# Reading an antibody interface on Protein aardvark, mutation by mutation

The surface covered here is a patch of helix and neighbouring loops on Protein aardvark from Phytophthora, where small nonpolar side chains lie among glutamates and histidines. The binder is an antibody Fv. All structures and outcomes come from prediction, and no affinity has been measured.

Target: MTETNRQRILDANGIDAVLSAMQAFPQHSGVQKRSCWALLTLAGSDLMCDNIAMRGGLGAIIAAMLNCPADEHVQHYGSWALVNLLSGTERLQNFARREGVQEIAQAAHACFPEHEGIQEKTLEILRLLG

Starting design: VH: QVQLQESGPGLVAPSQSLSITCTVSGFSSIVNSDNWVRQPPGKGLEWLGMIVNLNITMYNSALKSRLSISKDNSKSQVFLKMNSLHTDDTARYYCARLESRGSEYWGQGTTLTVSS VL: DIVLTQSPASLSASVGETVTITCRASGNIESRLAWYQQKQGKSPQLLVYSASKLADGVPSRFSGSGSGTQYSLKINSLQPEDFGSYYCQHRYGNPATFGGGTKLEIK

Structure prediction before any mutation:
Amino acid sequence: MTETNRQRILDANGIDAVLSAMQAFPQHSGVQKRSCWALLTLAGSDLMCDNIAMRGGLGAIIAAMLNCPADEHVQHYGSWALVNLLSGTERLQNFARREGVQEIAQAAHACFPEHEGIQEKTLEILRLLG
Amino acid sequence: QVQLQESGPGLVAPSQSLSITCTVSGFSSIVNSDNWVRQPPGKGLEWLGMIVNLNITMYNSALKSRLSISKDNSKSQVFLKMNSLHTDDTARYYCARLESRGSEYWGQGTTLTVSS
Amino acid sequence: DIVLTQSPASLSASVGETVTITCRASGNIESRLAWYQQKQGKSPQLLVYSASKLADGVPSRFSGSGSGTQYSLKINSLQPEDFGSYYCQHRYGNPATFGGGTKLEIK
């Protein structure tokens, strides 16, 4: 059931709509947190992760985390989505290293030391990119 | 073995600005935050703000309009600036470095007196 | 902004007694709470983080507990070196704030 819903979103321009909203409202933490959540829920299979990445999703999540560094939902959902996107491919890991994702993960880790979810996901990012 | 030491002006007149420097020495984790906390005489602790890598800062909302935190990594220094000082800003000012897993290092603090 | 209310504001106890200090948050802080000890003339020292985890080097007679909006610091078998002030601090979002403090005096 969950995989079927992801396939429907792939078919219906859902990824492009989320990414367009992120690009149009880069400083709106409400838009960015809901968009990171949407990308996180879509990033449940290798197929969807590949599609999100091919449409510029990695760059969009990076931008969201850089634009909204004090919003813990953006940092939590963004870092979680990054874990999912980066877990499967060296190419995306190399892109993330070049785009400063290690420093972004370090900043989120330091900003929210008591947030268990952010702590876990940022450490995983640092492990994947180490 | 991280050590922090605050240095500041000691005495400042009202309406002027404060600048305090925190010098960090010793080996520290690269994942850390540098925090400023003050304590008025005989009163409790008040968190002022913090800075992490990428120069990302967070501030106490009540004081945000008057505060600026910055750092110079080449000198291992963190700076607190506070504008428009009042006598209520008289306090001992601490810097603290927080690392993961509950490791924290505090300076001894430096006293600021705001008096005409 | 989340407000922390500590009680009691001051407390007297004898060596060997068990004491409990409480910290109430104005909203759910999801166990993102630290406890600090400050001895007279000294900098604060972390005792507990994440509501219940002891910082390195802290004696096991200290313990933290609680969730949601209600948190406690317990000191079993009070020692002379335990007197001083105790502060809770949350890190649920911004700003991170301290409670008003509890002064613990040894009888």

H: and L: mark the antibody's heavy and light chains, each numbered sequentially, and unprefixed residues belong to the target. Every step is compared with the current lead, initially the starting design.

## H:Ser33→Gly

What happens when this CDR-H1 serine loses its side chain? The design ranks far lower. The serine only grazes Ala110, yet with glycine the complex cannot be modelled reliably. That faint contact explains little, though glycine's flexibility may unsettle the loop.

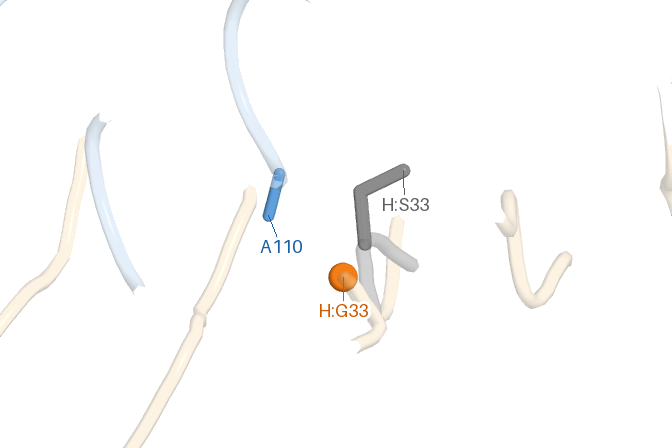
H:Ser33→Gly beside Ala110, with the old side chain in gray, the new in orange and target residues in blue. These views use one predicted model apiece and draw its polar contacts as dashes; only those that persist from model to model count as bonds in the text.

## L:Arg32→Met

Can methionine stand in for arginine in CDR-L1? The variant is predicted to bind much worse. Arginine forms a salt bridge with Glu72 and lies against Glu114 and His115, while the mutant has no dependable binding mode. Methionine is long but uncharged, which probably suits this acidic spot poorly.

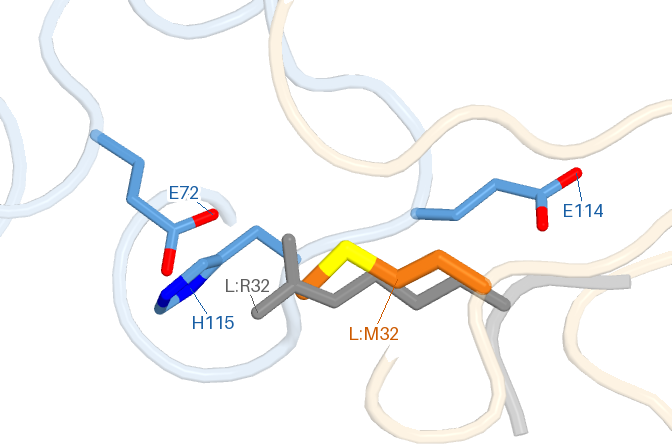
L:Arg32→Met near Glu72, Glu114 and His115.

## H:Leu54→Gln

How does a polar residue fare at this CDR-H2 position? The ranking hardly moves, and the lead stays. Glutamine gives up leucine's contacts with Glu103 and Ile104, and H:Asn53 loses Gln106 and its hydrogen bonds to the target backbone. A new salt bridge between L:Lys53 and Glu116 may offset those losses.

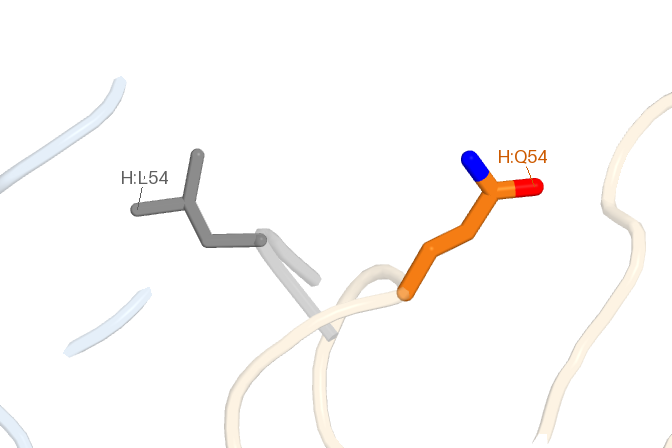
H:Leu54→Gln, with the old binder overlaid on the new pose and no target residue near enough to draw.

## H:Arg101→Ala

What does trimming this CDR-H3 arginine do? The design comes out ahead in the prediction and becomes the current lead. Arginine has no consistent partner, whereas alanine rests against Pro113 and Glu114. H:Leu98 also reaches Pro113, suggesting that the smaller residue lets the loop settle closer. The gain comes despite L:Glu30 approaching the like-charged Glu72.

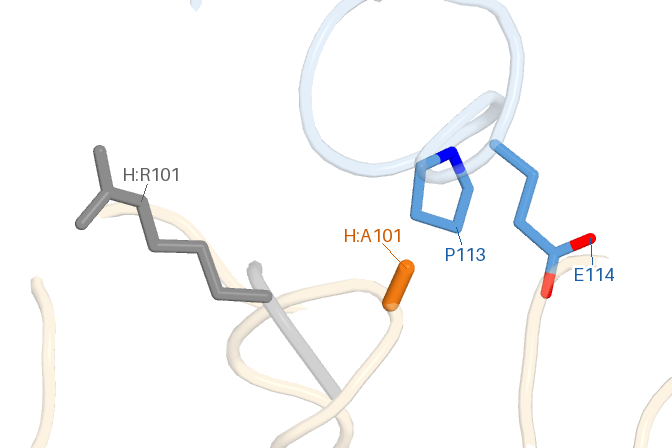
H:Arg101→Ala near Pro113 and Glu114, with the old binder overlaid on the new pose.

## H:Asn53→Tyr + L:Leu33→Lys

How do a ring in CDR-H2 and a charge in CDR-L1 work together? The pair falls far behind in the prediction. Asparagine touches Gln106 and Ala107 and hydrogen-bonds to the backbone of Glu103 and Ala107, while tyrosine only leans on Glu103. The lysine, like the leucine before it, just brushes Glu114. Crowding by the ring or a poorly accommodated charge could be responsible.

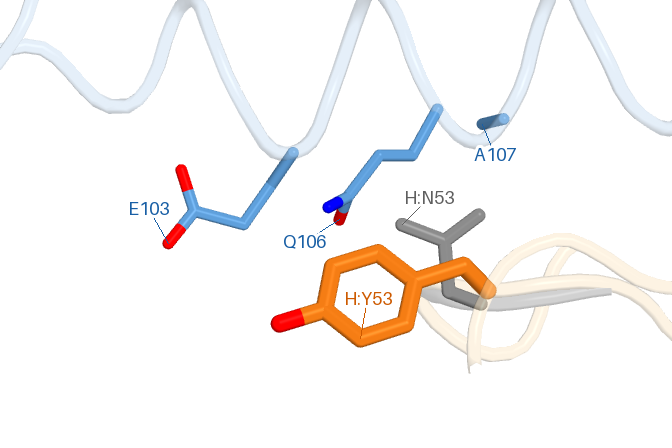
H:Asn53→Tyr beside Glu103, Gln106 and Ala107.

## H:Val31→Ile

Does one more carbon matter in CDR-H1? Yes, this variant is predicted to bind better and takes over as the current lead. Isoleucine meets the same helix residues as valine: Gln106, His109 and Ala110. With the partners unchanged, a snugger fit is a plausible reason.

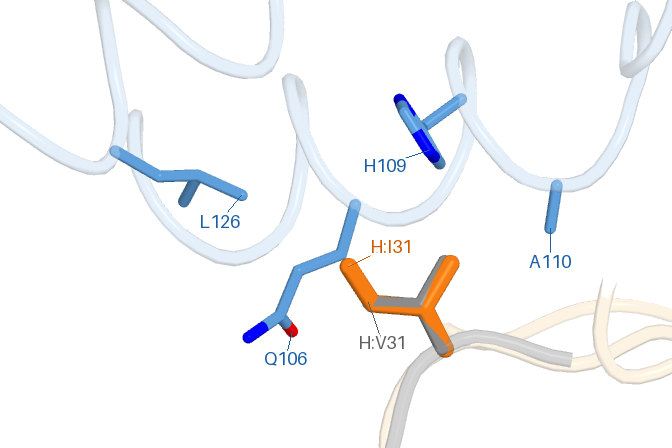
H:Val31→Ile among Gln106, His109, Ala110 and Leu126.

## H:Ile56→Leu + L:Arg32→Leu

What about leucine in both CDR-H2 and CDR-L1? The design ranks much lower. In the lead, H:Ile56 touches Pro69 and L:Arg32 pairs with Glu72, but the double mutant cannot be placed with confidence. Given the methionine result, losing arginine is the likelier cause, though the heavy-chain mutation is not tested alone.

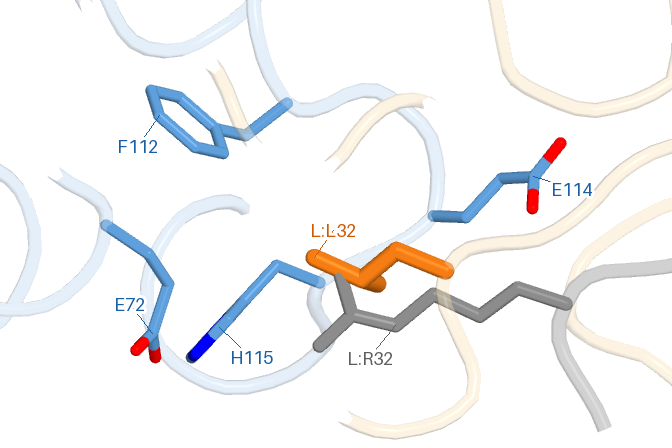
L:Arg32→Leu near Glu72, Phe112, Glu114 and His115.

## H:Leu98→Gln

What does an amide do at this CDR-H3 position? Predicted binding is essentially unchanged, so leucine stays. Its contact with the target is not consistent in the current lead, and glutamine only skims Pro113. Neither appears to contribute much.

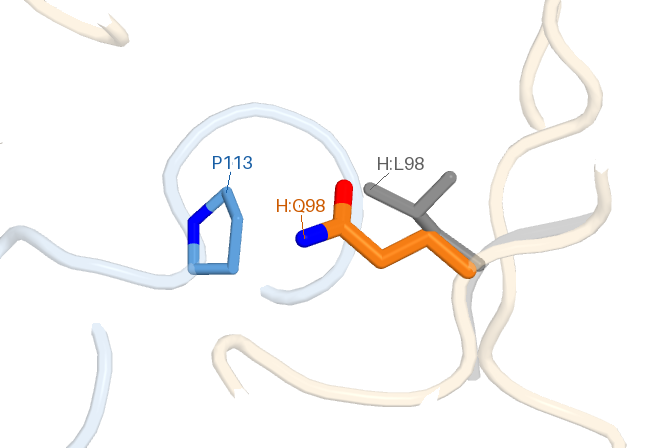
H:Leu98→Gln beside Pro113.

## H:Leu54→Trp + H:Ala101→Met

How does the design respond to larger side chains in CDR-H2 and CDR-H3? It comes out well behind in the prediction. Tryptophan keeps Glu103 but trades Ile104 for Gln106 and Ala107, while methionine keeps alanine's partners, Pro113 and Glu114. H:Val52 loses Ala107 and H:Asn53 its backbone hydrogen bonds, although H:Ile56 gains Cys111 and H:Met58 gains Phe112. Added bulk seems to shift CDR-H2, but neither mutation can be singled out.

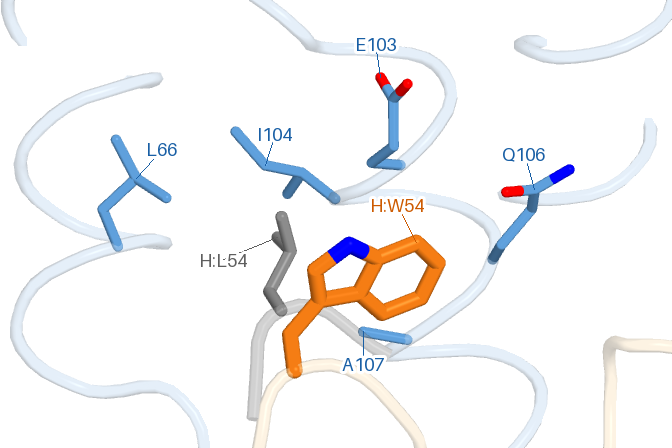
H:Leu54→Trp among Leu66, Glu103, Ile104, Gln106 and Ala107.

## L:Arg32→His

Can histidine fill this CDR-L1 position? The variant is predicted to bind far worse. Histidine still touches Glu114, but the Glu72 salt bridge and the His115 contact disappear, and L:Tyr92 meets Glu72 instead. Shorter and mostly neutral, histidine probably lacks the reach and charge that arginine supplies.

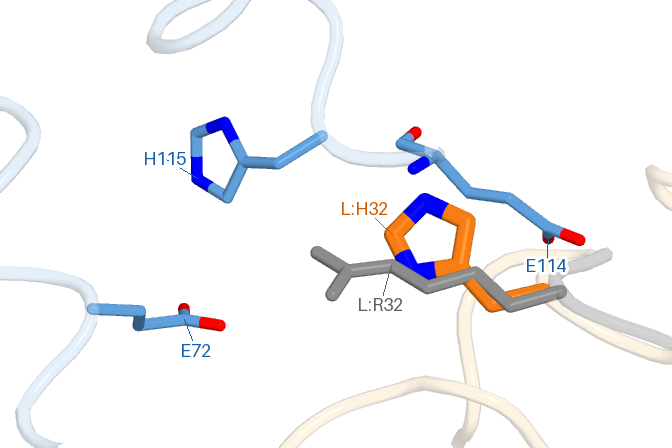
L:Arg32→His near Glu72, Glu114 and His115.

## H:Asn53→Ala + L:Asn94→Pro

What follows from replacing asparagines in CDR-H2 and CDR-L3? The design ranks higher, and both mutations enter the current lead. Alanine stays against Ala107 without the backbone hydrogen bonds, so those are evidently dispensable here. Proline meets Phe112, a natural nonpolar partner, where asparagine had no lasting contact. H:Met58 also gains Pro69, while H:Ile31 loses Ala110. Either mutation, or both, could account for the improvement.

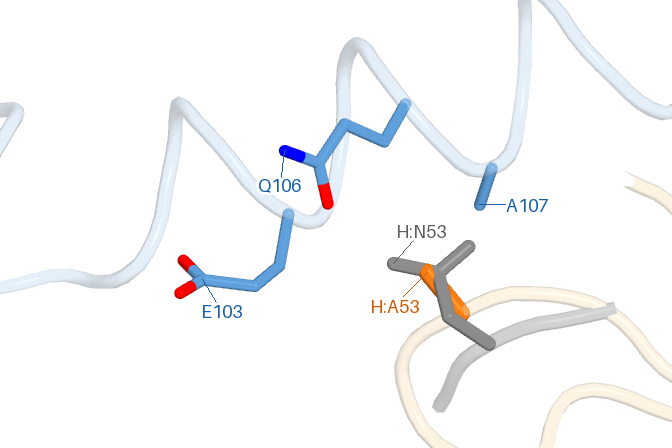
H:Asn53→Ala beside Glu103, Gln106 and Ala107.

## H:Val52→Thr

Does swapping a methyl for a hydroxyl matter in CDR-H2? It does, and the design drops far down the ranking. Valine nestles against Ala107, Ala110 and Cys111, whereas threonine yields no trustworthy model of the complex. The shapes are similar, so the cost probably comes from putting a polar group on a nonpolar patch.

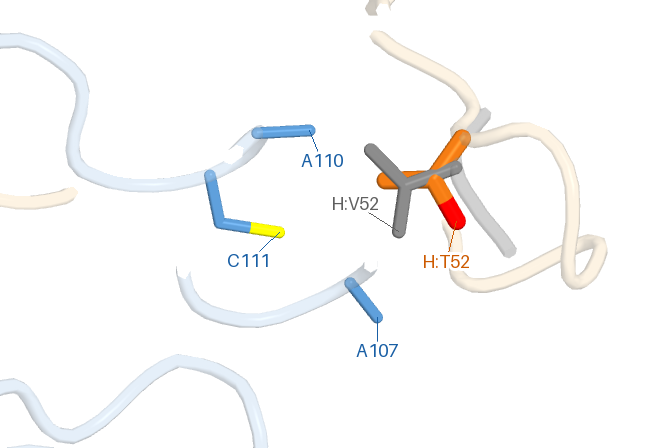
H:Val52→Thr beside Ala107, Ala110 and Cys111.

## H:Leu54→Val

How does a shorter hydrophobic residue do here in CDR-H2? It is predicted to bind much worse. Valine does not keep leucine's contacts with Glu103 and Ile104. H:Ala53 also loses Ala107, and L:Ser50 loses a hydrogen bond to Glu114. Glutamine shed the same leucine contacts without penalty in an earlier lead, so the difference may be that valine brings no compensating salt bridge.

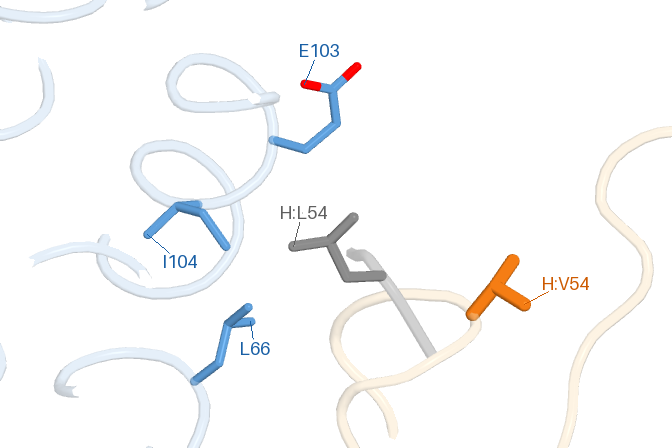
H:Leu54→Val near Leu66, Glu103 and Ile104.

## H:Ala53→Trp + H:Met58→Thr

What if one CDR-H2 residue grows while another shrinks? The pair ranks far below the current lead. Alanine sits against Ala107 and methionine spans Pro69, Ala70 and Cys111, but the mutant's placement is uncertain. Tryptophan may be too large or threonine too short and polar, and this step cannot tell which.

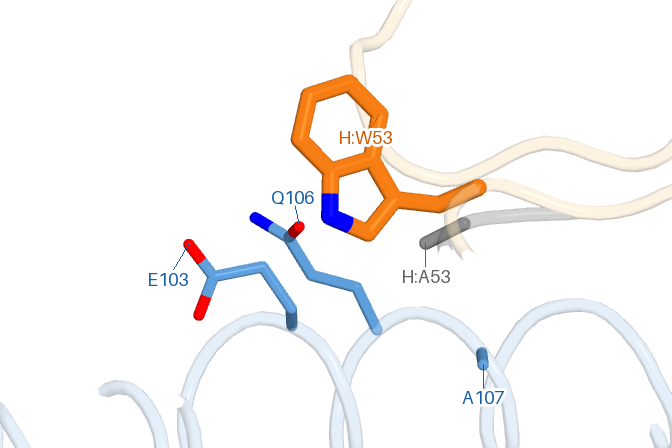
H:Ala53→Trp beside Glu103, Gln106 and Ala107.

## H:Val52→Trp

How does a large aromatic fare at this CDR-H2 site? It lands far behind in the prediction. Tryptophan retains Ala107, Ala110 and Cys111 and adds a hydrogen bond to the Ala107 backbone. H:Ile31 regains Ala110 and L:Pro94 reaches Cys111, but H:Met50 loses Cys111 and H:Met58 loses Pro69 and Ala70. The ring appears to make room by displacing its neighbours from the target.

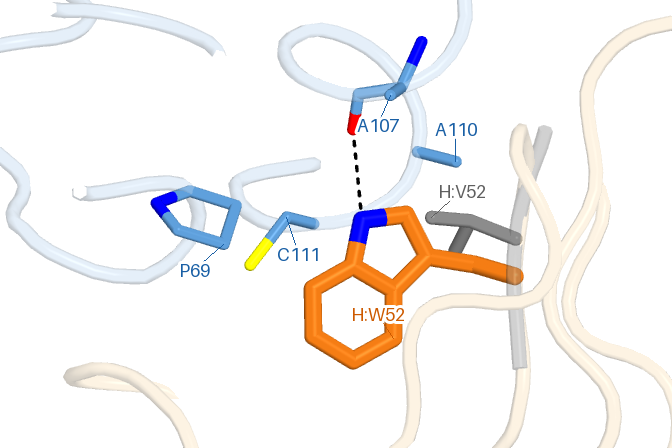
H:Val52→Trp among Pro69, Ala107, Ala110 and Cys111.

## The final design

The best design carries H:Val31→Ile + H:Asn53→Ala + H:Arg101→Ala + L:Asn94→Pro. It ranks far higher than the start, and its interface is predicted with confidence.

Final sequence: VH: QVQLQESGPGLVAPSQSLSITCTVSGFSSIINSDNWVRQPPGKGLEWLGMIVALNITMYNSALKSRLSISKDNSKSQVFLKMNSLHTDDTARYYCARLESAGSEYWGQGTTLTVSS VL: DIVLTQSPASLSASVGETVTITCRASGNIESRLAWYQQKQGKSPQLLVYSASKLADGVPSRFSGSGSGTQYSLKINSLQPEDFGSYYCQHRYGPPATFGGGTKLEIK

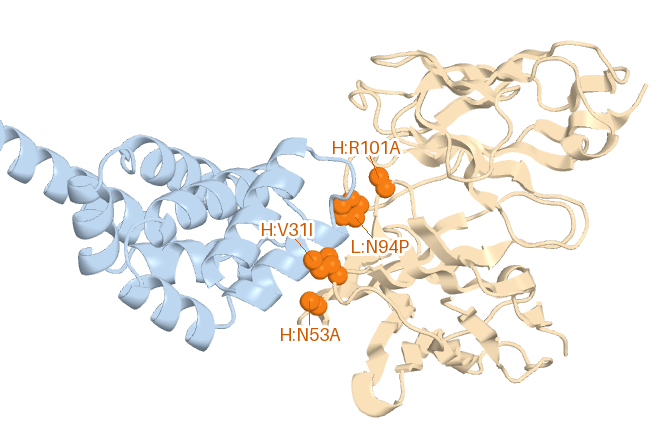
The final complex, with the target in pale blue, the binder in pale orange and the mutated side chains as orange spheres.

## What this target wants

On the acidic side, the predictions favor arginine at L:32, long and charged enough to pair with Glu72. L:Ser50 and L:Arg91 add hydrogen bonding and a salt bridge to Glu114, though neither is varied here.

Along the helix, they favor closely fitting nonpolar side chains: valine at H:52 against Ala107, Ala110 and Cys111, isoleucine at H:31, and leucine at H:54, where glutamine is also tolerated. H:Met50, H:Ile56 and H:Met58 extend the coverage over Cys111, Pro69 and Ala70. Alanine at H:101 suits the Pro113 loop, while H:Ala53 and L:Pro94 are supported only as a pair.

The predictions argue against replacing L:Arg32, glycine at H:33, a polar or bulky residue at H:52, and valine at H:54. Large aromatics at H:53 and H:54 also look risky, although they appear only alongside other mutations.